# Fitting an antibody to a Parasutterella phage tail assembly protein

How can a binder cover exposed hydrophobic side chains when charged ones sit right beside them? This site on a phage tail assembly protein from Parasutterella mixes tryptophan, leucine and isoleucine with lysine, arginine and aspartate. Burying the nonpolar groups is generally favorable, while burying a charge without a partner is costly.

Target: MKYEFFKPYKFEDKEYSEIELDLDGLRGSDIESAMIQVEDLTKMGQRIPTAASWKFLAARASKLPVEFFTNLPARDWLKLSGIVSPFFDS

Starting antibody Fv: VH: QVQLVESGGGVVQPGRSLRLSCAASGFTISKYAMHWVRQAPGKGLEWVAVMLAKFGLTDYVDSVKGRFTISRDNSKNTLYLQMNRLRAEDTAVYYCARHEKDRPFPGEPGFTGAMGVWGQGTTVTVSS VL: DIQMTQSPSSLSASVGDRVTITCRASQGIEPYLGWYQQKPGKAPKRLIYAAAFLQSGVPSRFSGSGSGTEFTLTISSVQPEDFVTYYCLQYYFYPWTFGGGTKVEIK

Computed backbone of the complex, before any changes:
């Protein structure tokens, strides 16, 4: 799917008006990798995907670094979390 | 009208089993993550278990792991909590709750919420 | 597990007072914090989700703030029906964990 930013988002040396998210292309190994990345960040393992997982899954679905999603403007952050989280938790 | 109704509570001796039911109406239960939460007499709230919607993955608080099983029957639109090897400390009111897909901004995708729709609870008493 | 430390455990207030309740998480939980009200003999009722979003139908005297590890529920002018118990909930990591509760009592 294509996500359009509310305003152009500058990340590192590039400006983004939109990104491509391939959530349906994610595999079980991507879910496992995201959970490992959550554990590395927080020092807490999780037995199933959680709210913490959404940024790592978005990064894998877009082929962008997780910092791209961590540093989003608040409105885009909330909207993208609402798009990605239901894929795994509801 | 979205509603959850728990049943199946009762008085049982330690070591026995009970199955709690949570009948959902006004929504399709398989489209939402569902939770069980309990409250011992005079105590605070304790999260017990979750069943996620899409893949049916589950998790539990450690004190009930291996003894309790959350499940659902989509044809009956009902969530269950099978409670085996019950202990006195499992005595509580048990609530089922729906994991919300909140929409704070009209016309935009939802935001993952916490538990927004609750049943009225069913009481489990474990005593000799 | 994420520990939620809720304070105070109880407080006394008069009708019209401003009431503030705090929760501290043992590590960052981003905005994934909810506030619940529970009247005696009733199921909990969600007031706030995602730290600051008011549940539809909840009076505007309730507000939430905070992010990361420290969160606050404020009742701007306490009403007679507000003298009940409040809980925070972190929903960032499983197991989900509630704060210990705050009983708001009439002075």
């Amino acid at each position: 799917m294509k996500y359009e930013f509310f305003k152009p988002y500058k990340f590192e040396d590039k400006e983004y008006s939109e990104i491509e998210l391939d959530l349906d292309g994610l595999r079980g190994s991507d879910i496992e990798s995201a959970m490992i990345q959550v554990e590395d960040l927080t020092k807490m393992g999780q037995r199933i995907p959680t709210a913490a997982s959404w940024k790592f899954l978005a990064a894998r679905a877009s082929k962008l670094p997780v910092e791209f999603f961590t540093n989003l403007p608040a409105r885009d952050w909330l909207k993208l979390s609402g798009i990605v989280s239901p894929f795994f938790d509801s | 009208q979205v509603q959850l109704v728990e049943s199946g509570g009762g008085v049982v001796q330690p070591g026995r089993s009970l199955r709690l039911s949570c009948a959902a109406s006004g929504f399709t239960i398989s489209k939402y993550a569902m939770h069980w939460v309990r409250q011992a007499p005079g105590k605070g709230l304790e999260w017990v278990a979750v069943m996620l919607a899409k893949f049916g993955l589950t998790d539990y608080v450690d004190s009930v792991k291996g003894r309790f099983t959350i499940s659902r029957d989509n044809s009956k639109n009902t969530l269950y909590l099978q409670m085996n090897r019950l202990r006195a400390e499992d005595t509580a009111v048990y609530y089922c709750a729906r994991h919300e897909k909140d929409r704070p901004f009209p016309g935009e995708p939802g935001f993952t919420g916490a538990m927004g729709v609750w049943g009225q609870g069913t009481t489990v008493t474990v005593s000799s | 597990d994420i520990q939620m430390t809720q304070s105070p455990s109880s407080l006394s207030a008069s009708v019209g007072d401003r009431v503030t309740i705090t929760c501290r998480a043992s590590q960052g939980i981003e905005p994934y914090l909810g506030w619940y009200q529970q009247k005696p003999g009733k199921a909990p009722k969600r007031l706030i989700y995602a730290a600051a979003f008011l549940q539809s139908g909840v009076p505007s005297r309730f507000s939430g703030s905070g992010s990361g590890t420290e969160f606050t529920l404020t009742i701007s002018s306490v009403q007679p029906e507000d003298f009940v118990t409040y809980y925070c909930l972190q929903y960032y990591f499983y197991p989900w964990t509630f704060g210990g509760g705050t009983k708001v009592e009439i002075k």

All structures and outcomes here are computed predictions, with no experimental check. Binder residues are marked HC (heavy chain) or LC (light chain), and unmarked residues belong to the target. Numbering is sequential along each chain. Each step is compared with the baseline, the best design so far.

## 1. HC K54M and D59W

In CDR-H2, HC Lys54 grazes Phe87, while HC Asp59 lies against Ile48 and forms a salt bridge with Arg47. The variant ranks far worse and cannot be placed reliably. Trading a charge pair for a bulky indole is a plausible cause, though neither mutation is isolated.

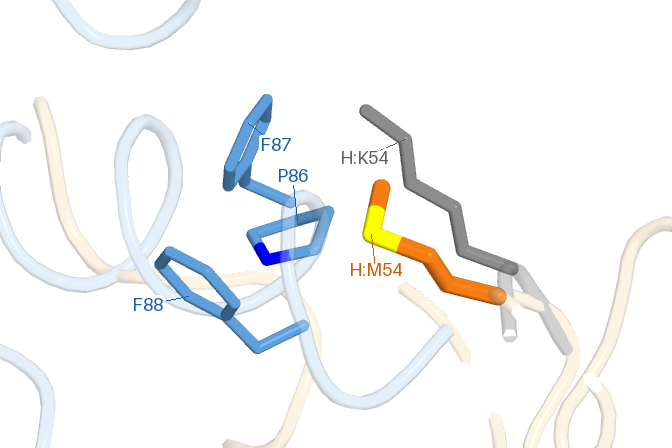
HC K54M overlaid on the earlier pose, with the old side chain gray, the new one orange, and target Pro86, Phe87 and Phe88 blue. Here and below, any dashes link polar atoms that lie close in one sampled model; the description keeps to bonds found in a majority of the models.

## 2. HC L57P, LC Y91K and Y94W

HC Leu57 contacts Ile48, and LC Tyr91 brushes Ala51. LC Tyr94 rests on Ile48 and Thr50, with a backbone hydrogen bond to Gln46. This combination ranks worse. Its pose is uncertain, but proline may distort CDR-H2, or CDR-L3 may accommodate the added charge or bulk poorly.

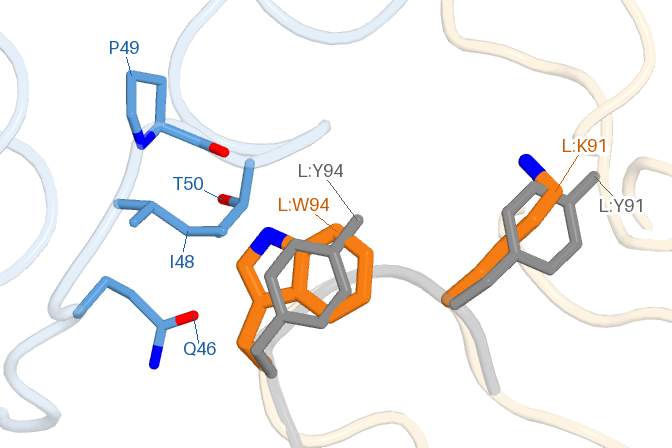
LC Y94W and Y91K overlaid on the earlier pose, with Gln46, Ile48 and Thr50.

## 3. HC F55V and T58F, LC F53W

HC Phe55 and HC Thr58 lightly touch Phe87 and Ile48 respectively, and LC Phe53 in CDR-L2 leans on Leu78. The result ranks far worse. With no dependable pose, contacts cannot show which mutation is responsible.

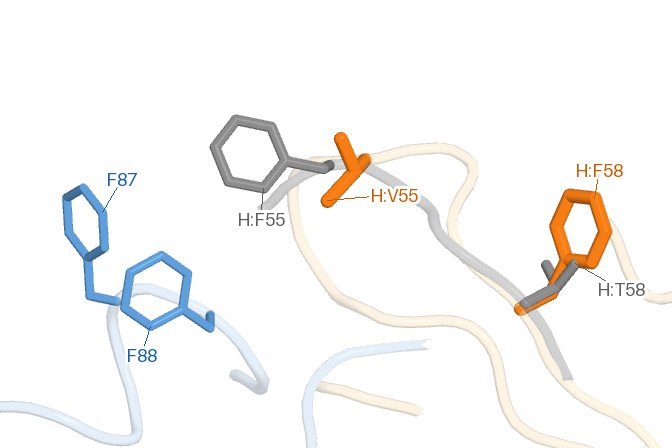
HC F55V and T58F overlaid on the earlier pose, with Phe87 and Phe88.

## 4. HC F55L and G110D

HC Phe55 skims Phe87, as HC Gly110 in CDR-H3 does Gly82. The ranking is about level, so the baseline stays. HC Leu55 meets Phe88, HC Asp110 only grazes Leu78 and Gly82, and LC Phe93 leaves Val38. Small gains and losses may cancel.

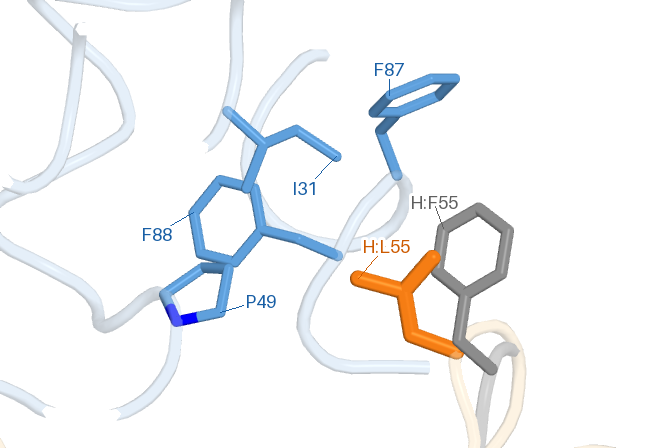
HC F55L with Ile31, Pro49, Phe87 and Phe88.

## 5. LC F53Q and F93S

LC Phe53 covers Leu78, while LC Phe93 in CDR-L3 sits among Val38, Thr42, Met44, Gln46 and Ala52. Together the mutations rank far worse. No clear pose emerges, probably because the polar replacements give up hydrophobic packing at one or both patches.

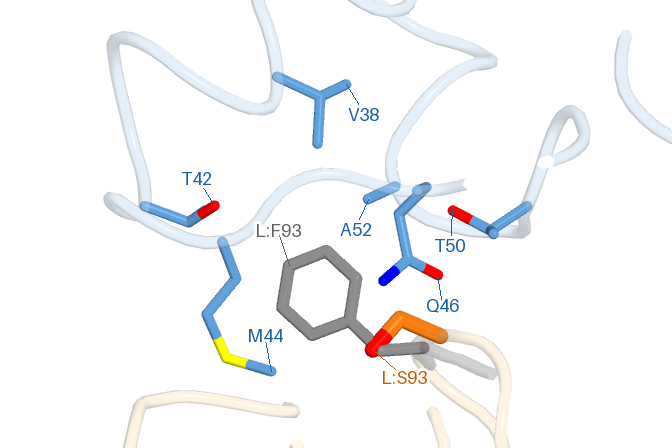
LC F93S overlaid on the earlier pose, with Val38, Thr42, Met44 and Gln46.

## 6. HC A33K, LC Y92S

HC Ala33 in CDR-H1 just reaches Asp89 and Ser90. LC Tyr92 contacts Ala51 and Ala52 and makes a backbone hydrogen bond to Thr50. The variant ranks about the same and is not kept. HC Lys33 forms a salt bridge with Asp89, perhaps offsetting the much lighter contact made by LC Ser92.

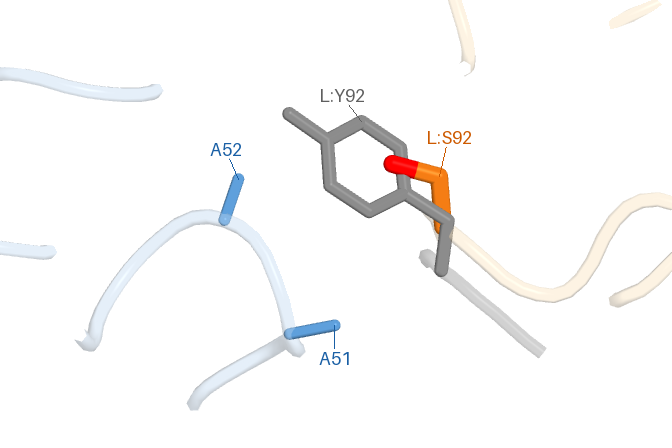
LC Y92S beside Ala51 and Ala52.

## 7. HC P109V and T112L, LC F53R

In CDR-H3, HC Pro109 lies against Lys79 and Ile83, and HC Thr112 hydrogen-bonds to Asp89. LC Phe53 contacts Leu78. This design ranks far worse, and its placement is unreliable. Lost loop rigidity, a lost hydroxyl or a charge beside Leu78 could each contribute.

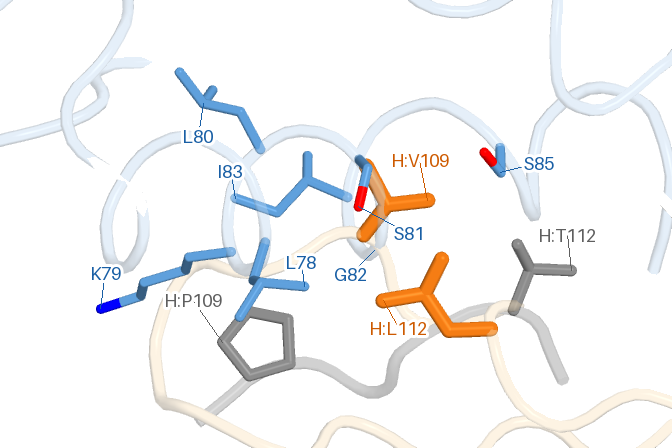
HC P109V and T112L overlaid on the earlier pose, with Leu78 through Ile83.

## 8. LC P31F and F53W

LC Pro31 in CDR-L1 rests on Trp77, and LC Phe53 on neighboring Leu78. The pair ranks better and becomes the baseline. Both new residues keep the same partners, so their larger rings may cover this helix more fully. Since LC F53W is tolerated here, suspicion in step 3 shifts toward the HC mutations.

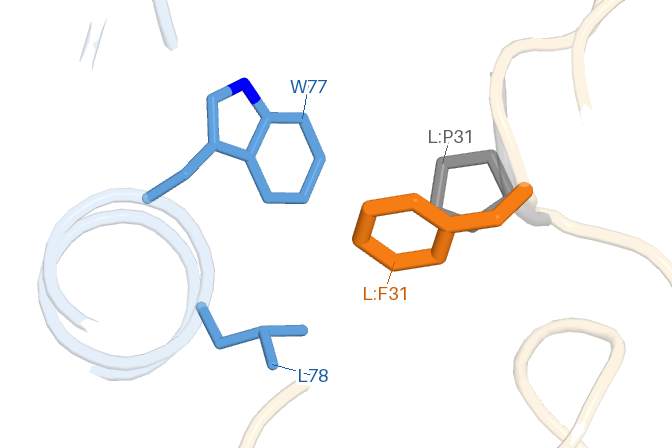
LC P31F beside Trp77 and Leu78.

## 9. HC K54T and G110L, LC Y91K

HC Lys54 now shares a backbone hydrogen bond with Ser90. HC Gly110 brushes Gly82 and Ile83, and LC Tyr91 brushes Ala51. These mutations rank far worse, leaving no trustworthy pose. LC Y91K recurs from step 2, which suggests, without proving, that a charge fits poorly there.

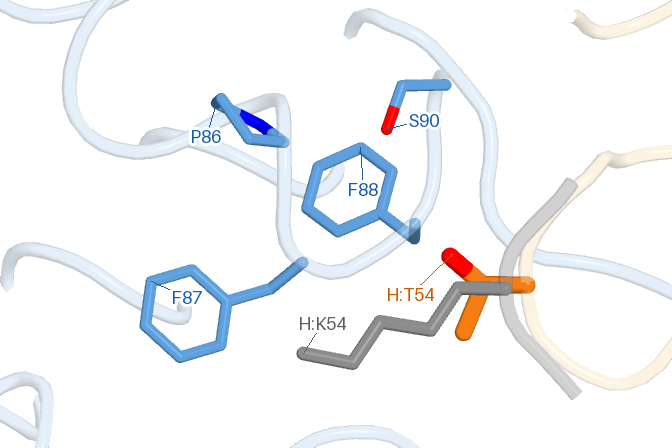
HC K54T with Pro86, Phe87, Phe88 and Ser90.

## 10. LC Y32S

LC Tyr32 in CDR-L1 presses against Ala51 and Trp77. Serine ranks far better and is carried forward.

LC Ser32 hardly reaches either partner, and the pose shifts. HC Lys54 and HC Phe55 gain backbone hydrogen bonds to Asp89, and HC Leu52 replaces HC Ala53 against Ser90. HC Asp59 loses its packing with Arg47, as does HC Pro109 with Ile83. The tyrosine probably obstructs a better overall fit: a residue can make contacts and still be in the way.

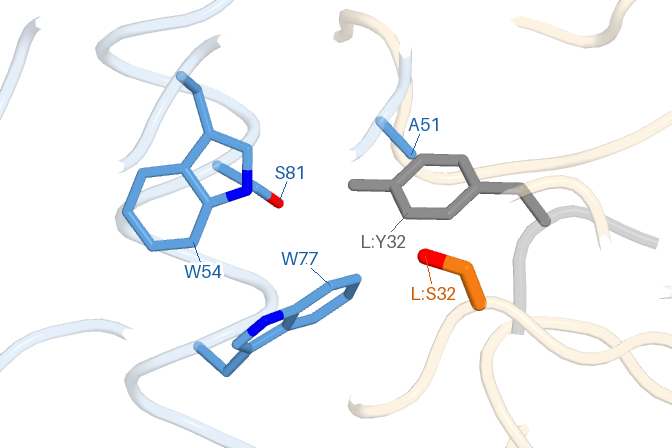
LC Y32S with Ala51, Trp54, Trp77 and Ser81.

## 11. HC K54A and F105W, LC F31W

HC Lys54 contacts Asp89, with a backbone hydrogen bond. HC Phe105 spans Phe6, Arg75, Leu78 and Lys79, while LC Phe31 covers Pro73, Ala74 and Trp77. The variant ranks far worse.

Both tryptophans retain those partners, and LC Trp31 adds a hydrogen bond to the Leu72 backbone. However, CDR-H2 loses its backbone hydrogen bonds to Asp89, and HC Leu52 leaves Asp89 and Ser90. Either the shortened side chain or the enlarged rings could loosen that edge.

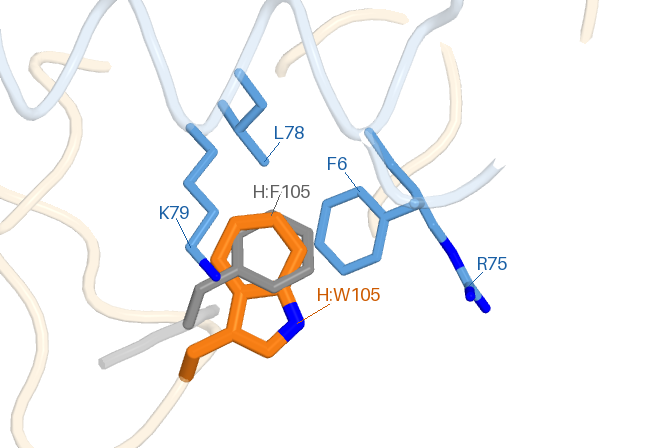
HC F105W among Phe6, Arg75, Leu78 and Lys79.

## 12. LC E30Q

LC Glu30 forms a salt bridge with Lys55, hydrogen-bonds to Trp77 and touches Thr70. Glutamine ranks worse. It still packs against Thr70 and Trp77 and bonds to the Phe69 and Thr70 backbones, while HC Phe111 gains contact with Trp77 and Ser81. These gains apparently cannot repay the lost salt bridge and Trp77 hydrogen bond.

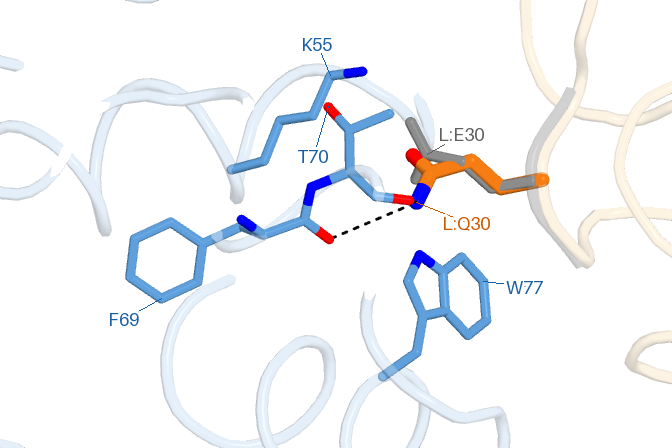
LC E30Q with Lys55, Phe69, Thr70 and Trp77.

## 13. HC L52A and G110T, LC Y91M

HC Leu52 touches Ile48, Pro49, Asp89 and Ser90. HC Gly110 and LC Tyr91 graze Gly82 and Ala51 respectively. This set ranks better, giving a new baseline.

HC Ala52 keeps only Ile48, and the other replacements remain marginal contacts. LC Tyr92 gains a backbone hydrogen bond with Ala52. HC Lys54 now bonds to the Asp89 backbone, replacing the earlier CDR-H2 backbone bonds. Reduced bulk may let the loops settle, but the contacts offer no clear explanation.

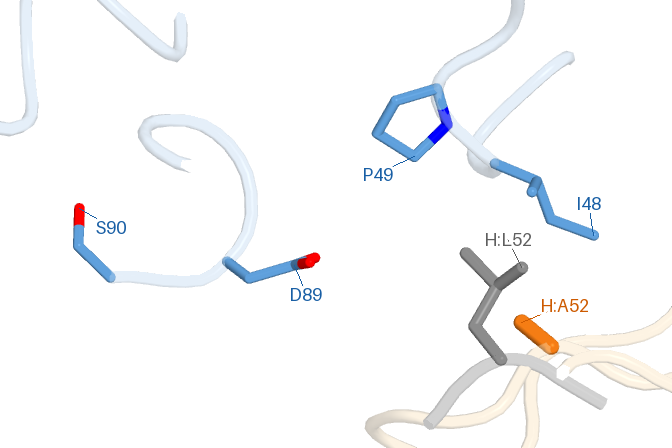
HC L52A with Ile48, Pro49, Asp89 and Ser90.

## 14. HC F105L, LC Y94S

HC Phe105 lies on Arg75 and Leu78. LC Tyr94 covers Ile48 and Thr50 and bonds to Gln46 through its backbone. The pair ranks far worse. HC Leu105 merely skims Arg75, and LC Ser94 retains only the backbone bond. Lost ring packing likely outweighs new contacts from LC Phe93 to Val38 and LC Trp96 to Thr50.

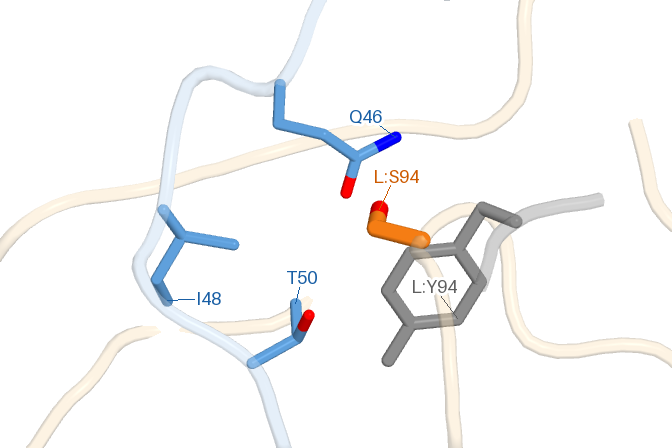
LC Y94S beside Gln46, Ile48 and Thr50.

## 15. LC M91V and F93I

LC Met91 brushes Ala51, and LC Phe93 now contacts Thr42 and Thr50. The design ranks better, and both mutations are kept. LC Val91 remains a light contact, while LC Ile93 nestles against Thr42, Met44 and Gln46. LC Gln27 gains a hydrogen bond to the Thr42 backbone as HC Lys54 loses its bond to Asp89. A compact hydrophobe may suit this patch, although the valine could also contribute.

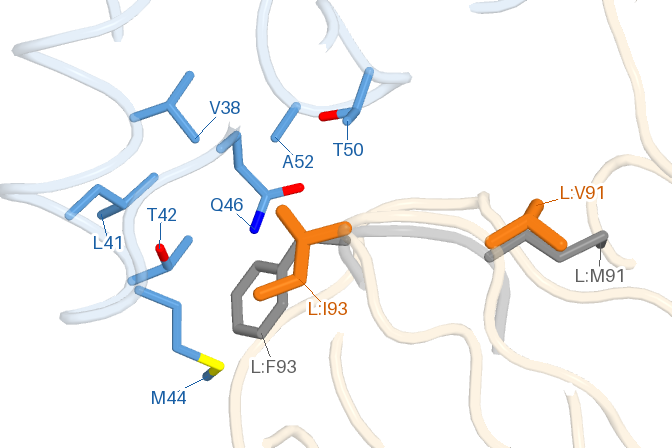
LC F93I and M91V with Thr42, Met44, Gln46 and Thr50.

## 16. HC F105L, LC W53R and Y92R

HC Phe105 contacts Arg75, Leu78 and Lys79, and LC Trp53 contacts Ala74, Arg75 and Leu78. LC Tyr92 lies along Ala51 and hydrogen-bonds with Thr50, Ala52 and Lys55. The variant ranks far worse and has no reliable pose. Removing the rings probably costs packing, and the arginines may be repelled by Arg75 and Lys55.

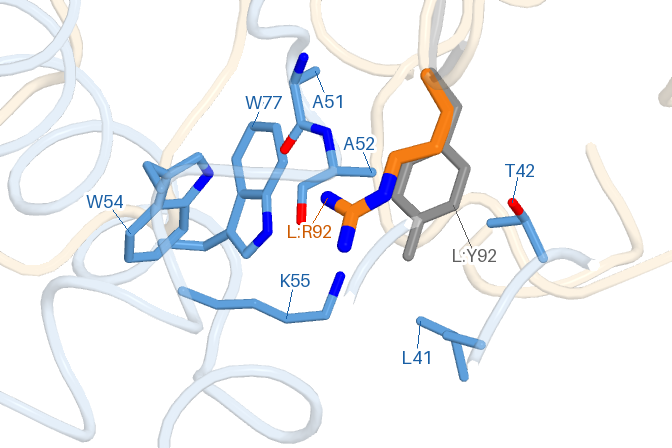
LC Y92R overlaid on the earlier pose, with Ala51, Ala52, Trp54 and Lys55.

## What the target asks of a binder

The best design comes from step 15 and ranks far better than the start, with a confidently predicted interface. It carries HC L52A and G110T, plus LC P31F, Y32S, F53W, Y91V and F93I.

Final sequence: VH: QVQLVESGGGVVQPGRSLRLSCAASGFTISKYAMHWVRQAPGKGLEWVAVMAAKFGLTDYVDSVKGRFTISRDNSKNTLYLQMNRLRAEDTAVYYCARHEKDRPFPGEPTFTGAMGVWGQGTTVTVSS VL: DIQMTQSPSSLSASVGDRVTITCRASQGIEFSLGWYQQKPGKAPKRLIYAAAWLQSGVPSRFSGSGSGTEFTLTISSVQPEDFVTYYCLQVYIYPWTFGGGTKVEIK

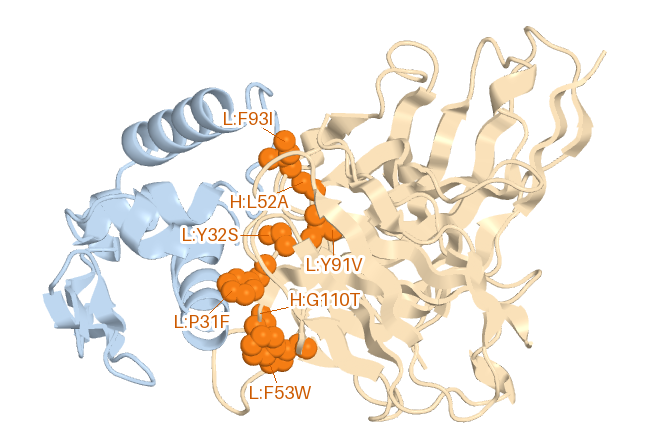
The final complex, with the target pale blue, the binder pale orange and the mutated side chains as orange spheres.

The predictions favor aromatic cover over the helix bearing Trp77 and Leu78, supplied by LC Phe31, LC Trp53, HC Phe105 and HC Phe111. Along the stretch from Thr42 to Ala52, they favor hydrophobic LC Ile93 between LC Tyr92 and LC Tyr94, whose rings and backbones both engage the target. Most of this evidence comes from combined mutations.

The clearest preferences, each tested alone, are for a small residue at LC position 32 and a carboxylate at LC position 30, facing Lys55. HC Glu108 similarly pairs with Lys79, while CDR-H2 touches Ile48 and Asp89.

The predictions argue against lysine at LC position 91, arginine or glutamine at LC position 53, and indiscriminate resizing of rings: every variant replacing HC Phe105 ranks far worse, though always alongside other mutations. The favored binder covers the nonpolar patches, pairs nearby charges and leaves room beside Ala51 and Trp77.